# Designing a minibinder against a coral fibroblast growth factor

The target was a fibroblast growth factor from Scleractinia, the stony corals.

Target sequence: MLMPKSILSHRKRRKESEEDGKSNMGRRRKLYCINGQYLEITDEGRVKGTRNYHSPHVVLELVPVARDLIHIRGVHTGFYLAVNKCGEVYTTMMKNEECIFREKLTRNFYDSYCSHKYSRDNLVLGLMKIGASVTTTRSERFRKEHEGQFITMITF

Starting binder: MSFMTFLRTLDEKDLKEAAKEVKKLIAELKKKGETEKNVKKYAKKILKVVKKKLKKYKDKRLVKRLAISLMIEYLPHFPELIHKVVKGE

All structures and binding outcomes here came from computed predictions, not measurements.

## Helices 4 and 5 and the N-terminus

The first candidate combined K64R and H83F, and it ranked lower than the starting design, which remained the baseline. Arginine rested against the target's F109, as lysine had. In helix 5, H83 had hydrogen-bonded to the target's Y110 and N108 backbone, while phenylalanine made only nonpolar contact with Y110 and I151. Losing those bonds may have hurt, though neither replacement was tried alone.

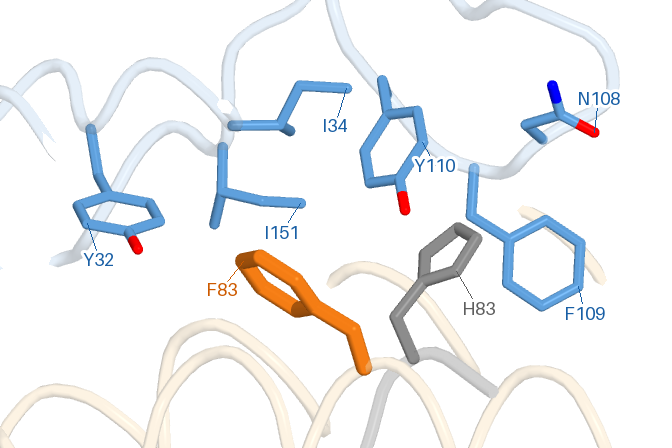
H83F near target N108, Y110 and I151, with the old side chain gray, the new one orange and target residues blue. Each close-up shows one of several predicted models, with close polar atoms joined by dashes; some don't hold up in repeat predictions, and the text doesn't count them.

S2I with H77Y ranked far lower. The binder's S2 had hydrogen-bonded to the target's D68 and E103, and its H77 had leaned on target Y53. Isoleucine lacks serine's hydroxyl, a plausible liability, but the complex was modelled too uncertainly to trace new contacts or blame either replacement.

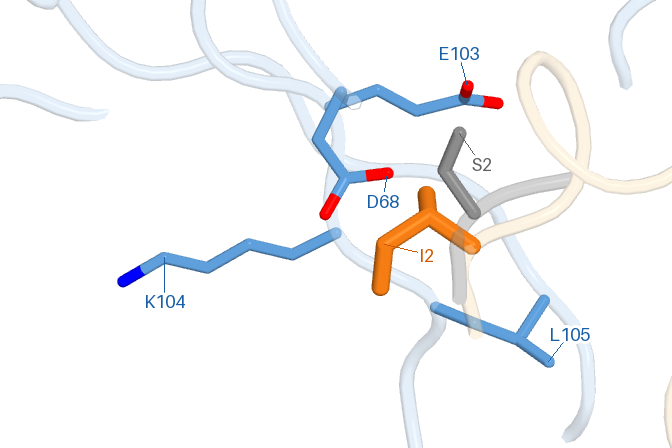
S2I beside target D68 and E103.

K87E left the ranking about where it was, and was not kept. The helix 5 lysine had hydrogen-bonded to the target's N108; glutamate simply lay against N108 and F109. The binder shifted, and its R61 and H83 found new hydrogen bonds to the target backbone, perhaps offsetting the loss.

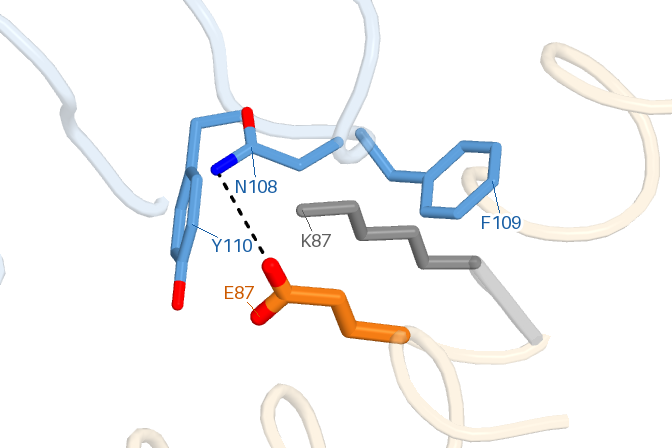
K87E with target N108, F109 and Y110.

With I72S, in helix 4, the candidate ranked about level with the baseline, which stayed. Isoleucine had touched the target's I151 and M153. The smaller serine reached only M153, which the binder's P79 now met too. This spot apparently did not require a large hydrophobic side chain.

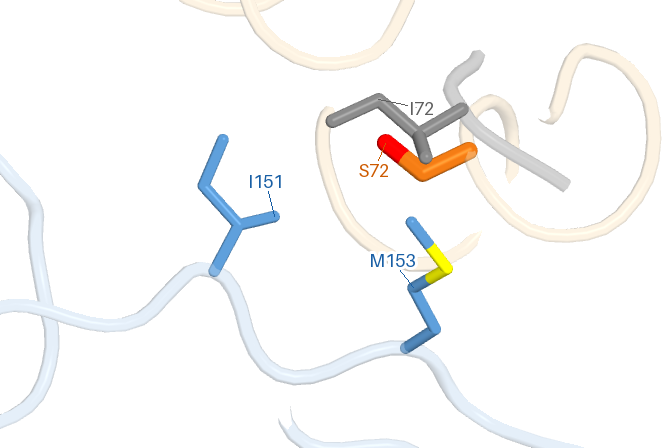
I72S next to target I151 and M153.

Pairing S2E with L66F sent the candidate far down the ranking. Glutamate kept a backbone hydrogen bond to the target's D68 and gained a bond to the L105 backbone, but lost serine's side-chain bonds and put a negative charge near D68. In helix 4, L66 had grazed target I154, whereas phenylalanine found no consistent contact. The binder also shifted. Charge repulsion was a likely contributor, though the added bulk at 66 could also have mattered.

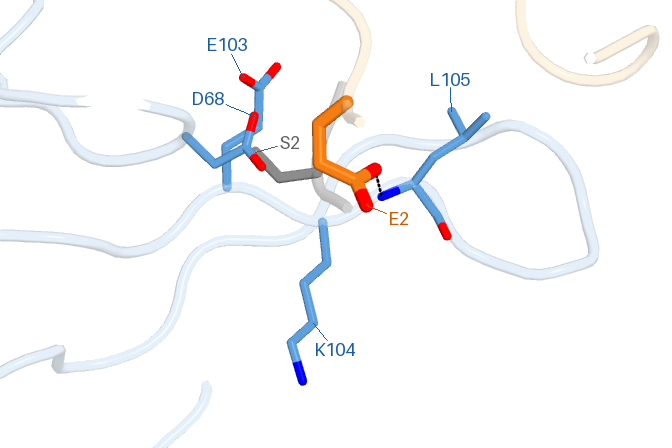
S2E among target D68, E103, K104 and L105.

K87G ranked lower. Glycine gave up the hydrogen bond to the target's N108 and only brushed N108 and Y110, while the binder's H83 lost its bond to the N108 backbone. Since glutamate had been tolerated, the cost probably came from removing the side chain or loosening the helix, rather than from losing positive charge.

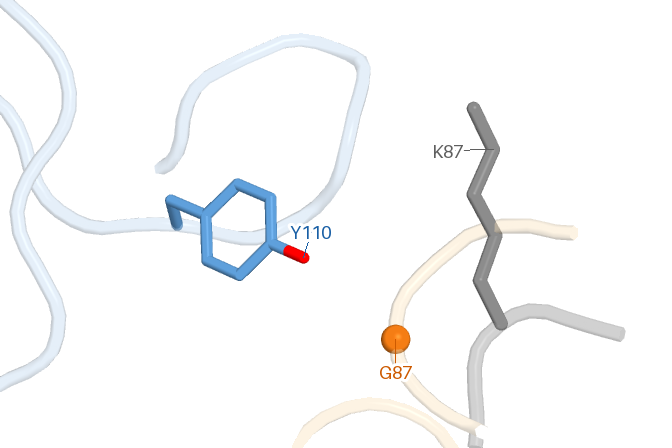
K87G near target Y110, with the old binder laid onto the new pose.

## Around the target's F109 and C-terminus

Together, L15F and H83R ranked higher and became the baseline. In helix 2, leucine had touched the target's F156; phenylalanine settled against M25. Arginine preserved histidine's hydrogen bonds to target Y110 and the N108 backbone, which F83 had lacked. The binder's R65 and I68 also gained contact with target F109. A larger hydrophobic group at 15 and a long donor at 83 both made chemical sense, but their contributions could not be separated.

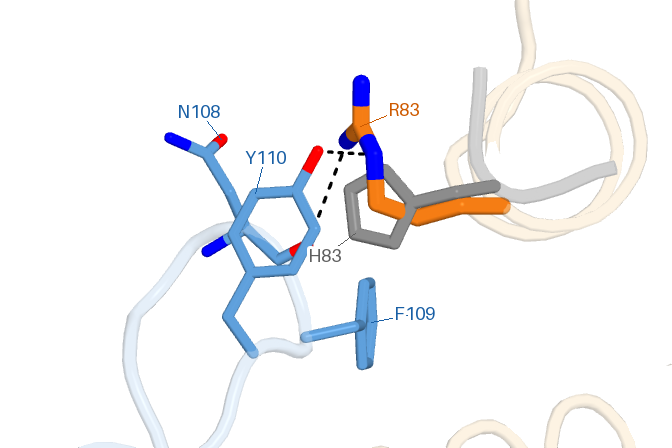
H83R with target N108, F109 and Y110.

R65K lifted the ranking again and was carried forward. Like arginine, this helix 4 lysine lay along the target's L105 and F109 and formed a salt bridge with D111, but its backbone hydrogen-bond partner was F109 instead of T152. Elsewhere, the binder's F3 gained contact with target R29 and I154. The slimmer side chain may have seated the binder better while preserving the charge pair.

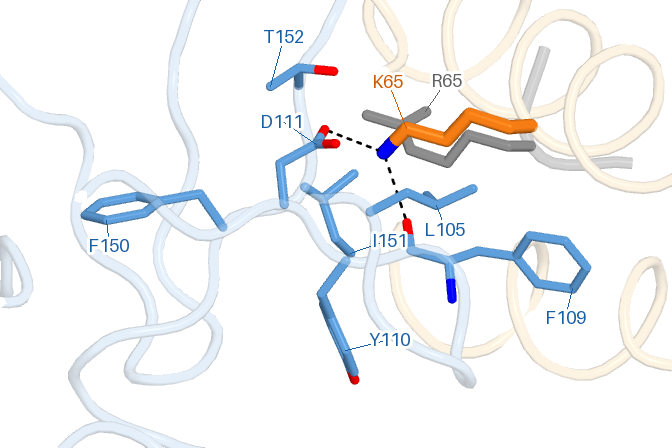
R65K among target L105, F109, D111 and T152.

The next candidate, E73K, ranked lower. In the new baseline, this helix 4 glutamate formed a salt bridge with the target's K30 and a hydrogen bond with T155. Lysine made neither and rested on F156, and the backbone hydrogen bond between binder S69 and target I154 disappeared. An acid seemed the better match for positively charged K30.

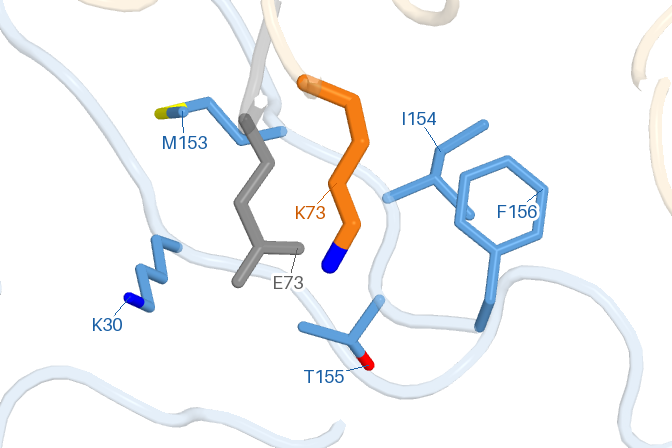
E73K near target K30, T155 and F156.

Tried on this baseline, K87E produced no real change in rank and was set aside. Glutamate lost lysine's hydrogen bond to the target's N108 but still lay against F109, suggesting again that neither the bond nor the positive charge was essential.

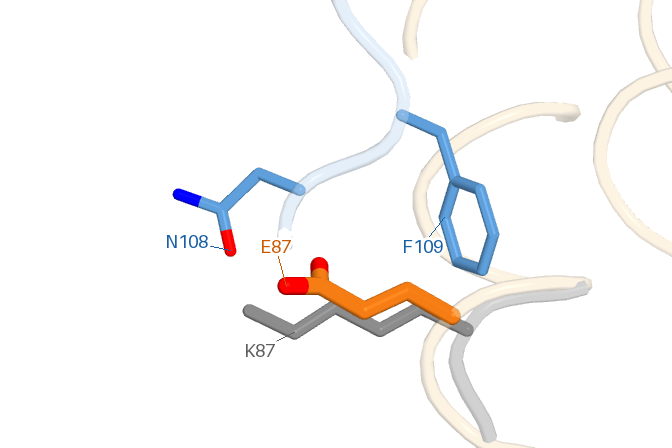
K87E beside target N108 and F109.

## Helix 1 and the contacts around target I154

F3T ranked far lower. The helix 1 phenylalanine had sat against the target's R29 and I154, whereas threonine hydrogen-bonded to D111. The binder's F15 and S69 also lost interactions with target I154, and its A19 left target F156. The ring probably supported a wider hydrophobic cluster, for which a new polar bond was a poor trade.

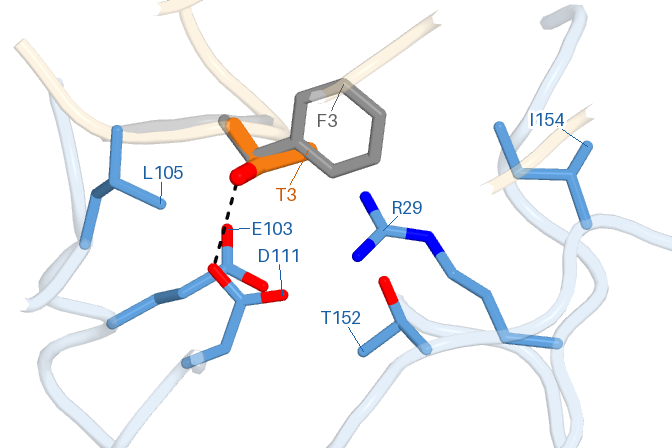
F3T with target R29, D111 and I154.

A lower ranking followed E73H. Histidine hydrogen-bonded to the target's I154 backbone and touched I154 and F156, but gave up glutamate's links to K30 and T155. As with lysine, the new contacts apparently could not make up for those polar interactions.

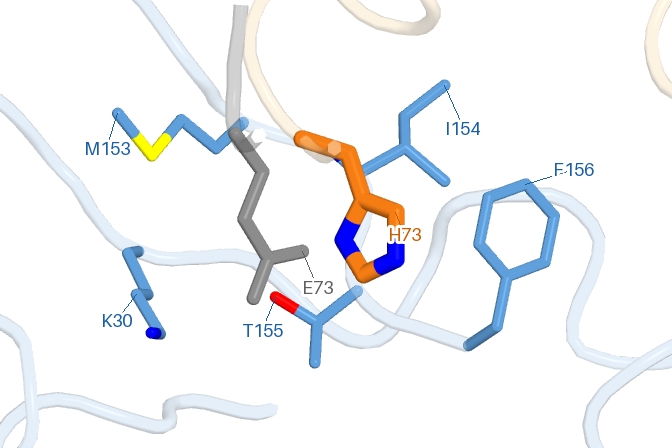
E73H near target K30, I154, T155 and F156.

P79F dropped the candidate far below the baseline. This helix 5 proline had nestled against the target's Y32; phenylalanine met Y110 and I151 instead. The losses spread, including binder F3's contact with target R29 and binder S69's backbone bond to target I154. The large ring may have disturbed the fit, or proline may have been needed to shape the start of the helix.

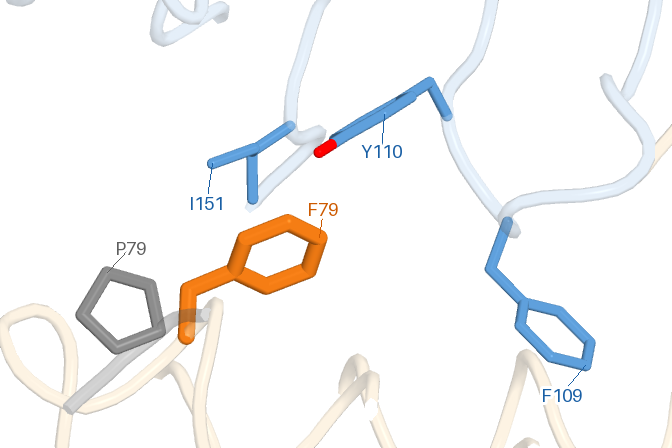
P79F by target F109, Y110 and I151, with the old binder laid onto the new pose.

The candidate carrying D11E and K87W ranked lower. Binder loop position 11 had no lasting target contact before or after. Tryptophan lay against the target's F109 and Y110 without lysine's bond to N108, and the distant binder residue F3 lost touch with target R29 and I154. Glutamate at 87 had shed that same bond harmlessly, so tryptophan's bulk was the likelier problem, though D11E could not be excluded.

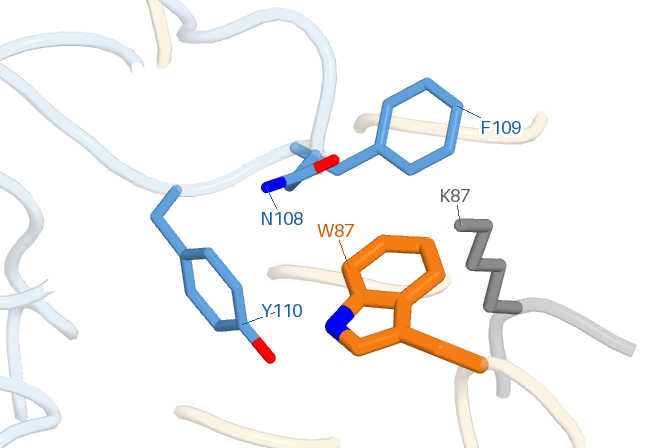
K87W with target N108, F109 and Y110.

M4T ranked higher and became the baseline. In helix 1, methionine had touched the target's R27, L62, P64 and I70. Threonine kept P64, I70 and the backbone bond to E103, and added hydrogen bonds to R29 and E103. The binder's S2 also regained a bond to target E103. A small side chain offering both a methyl and a hydroxyl seemed to suit this partly hydrophobic, partly charged site.

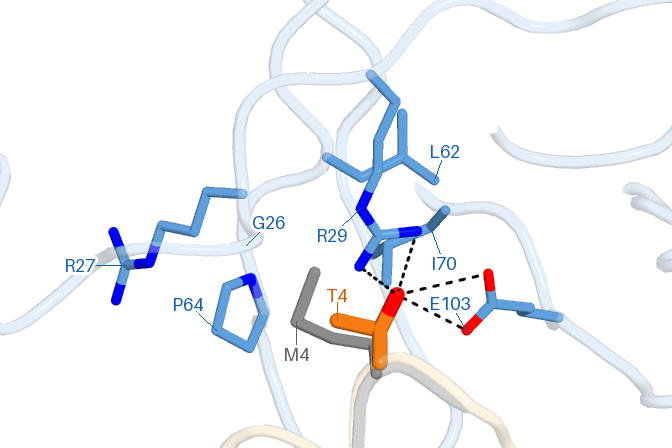
M4T among target R29, P64, I70 and E103.

## The whole interface

The best design carried M4T, L15F, R65K and H83R. It ranked far higher than the start, with a confidently predicted interface.

Final binder: MSFTTFLRTLDEKDFKEAAKEVKKLIAELKKKGETEKNVKKYAKKILKVVKKKLKKYKDKRLVKKLAISLMIEYLPHFPELIRKVVKGE

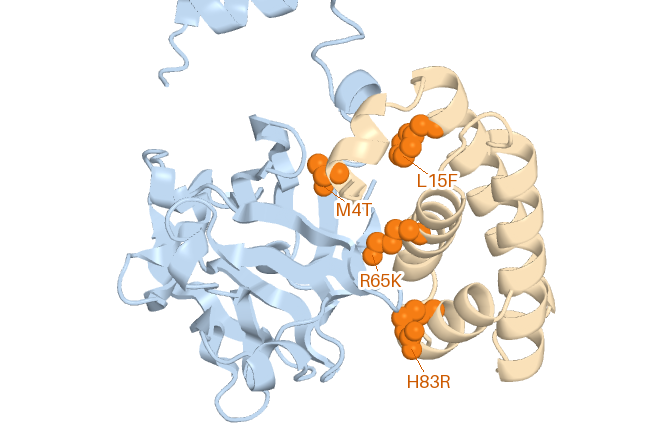
The final complex, with the target pale blue, the binder pale orange and side chains that differ from the start as orange spheres.

At the binder's N-terminus, the predictions favored an aromatic ring at 3 against target R29 and I154, and threonine at 4 bonding to target R29 and E103. Serine at 2 appeared to suit the target's acidic D68 and E103, and phenylalanine at 15 its M25, I154 and F156, although both positions were changed only in pairs.

In helix 4, they favored lysine at 65 for target D111 and F109, and glutamate at 73 for target K30, with binder S69 holding the backbone of target I154. In helix 5, they favored proline at 79 against target Y32 and, less certainly, a hydrogen-bond donor at 83 for target N108 and Y110. Position 72 tolerated serine, and 87 accepted either charge.

The predictions argued against a small polar residue at 3, losing the acid at 73, a bulky ring at 79 and glycine at 87. Paired replacements also cast doubt on an acid or a hydrophobic residue at 2, phenylalanine at 83 and tryptophan at 87.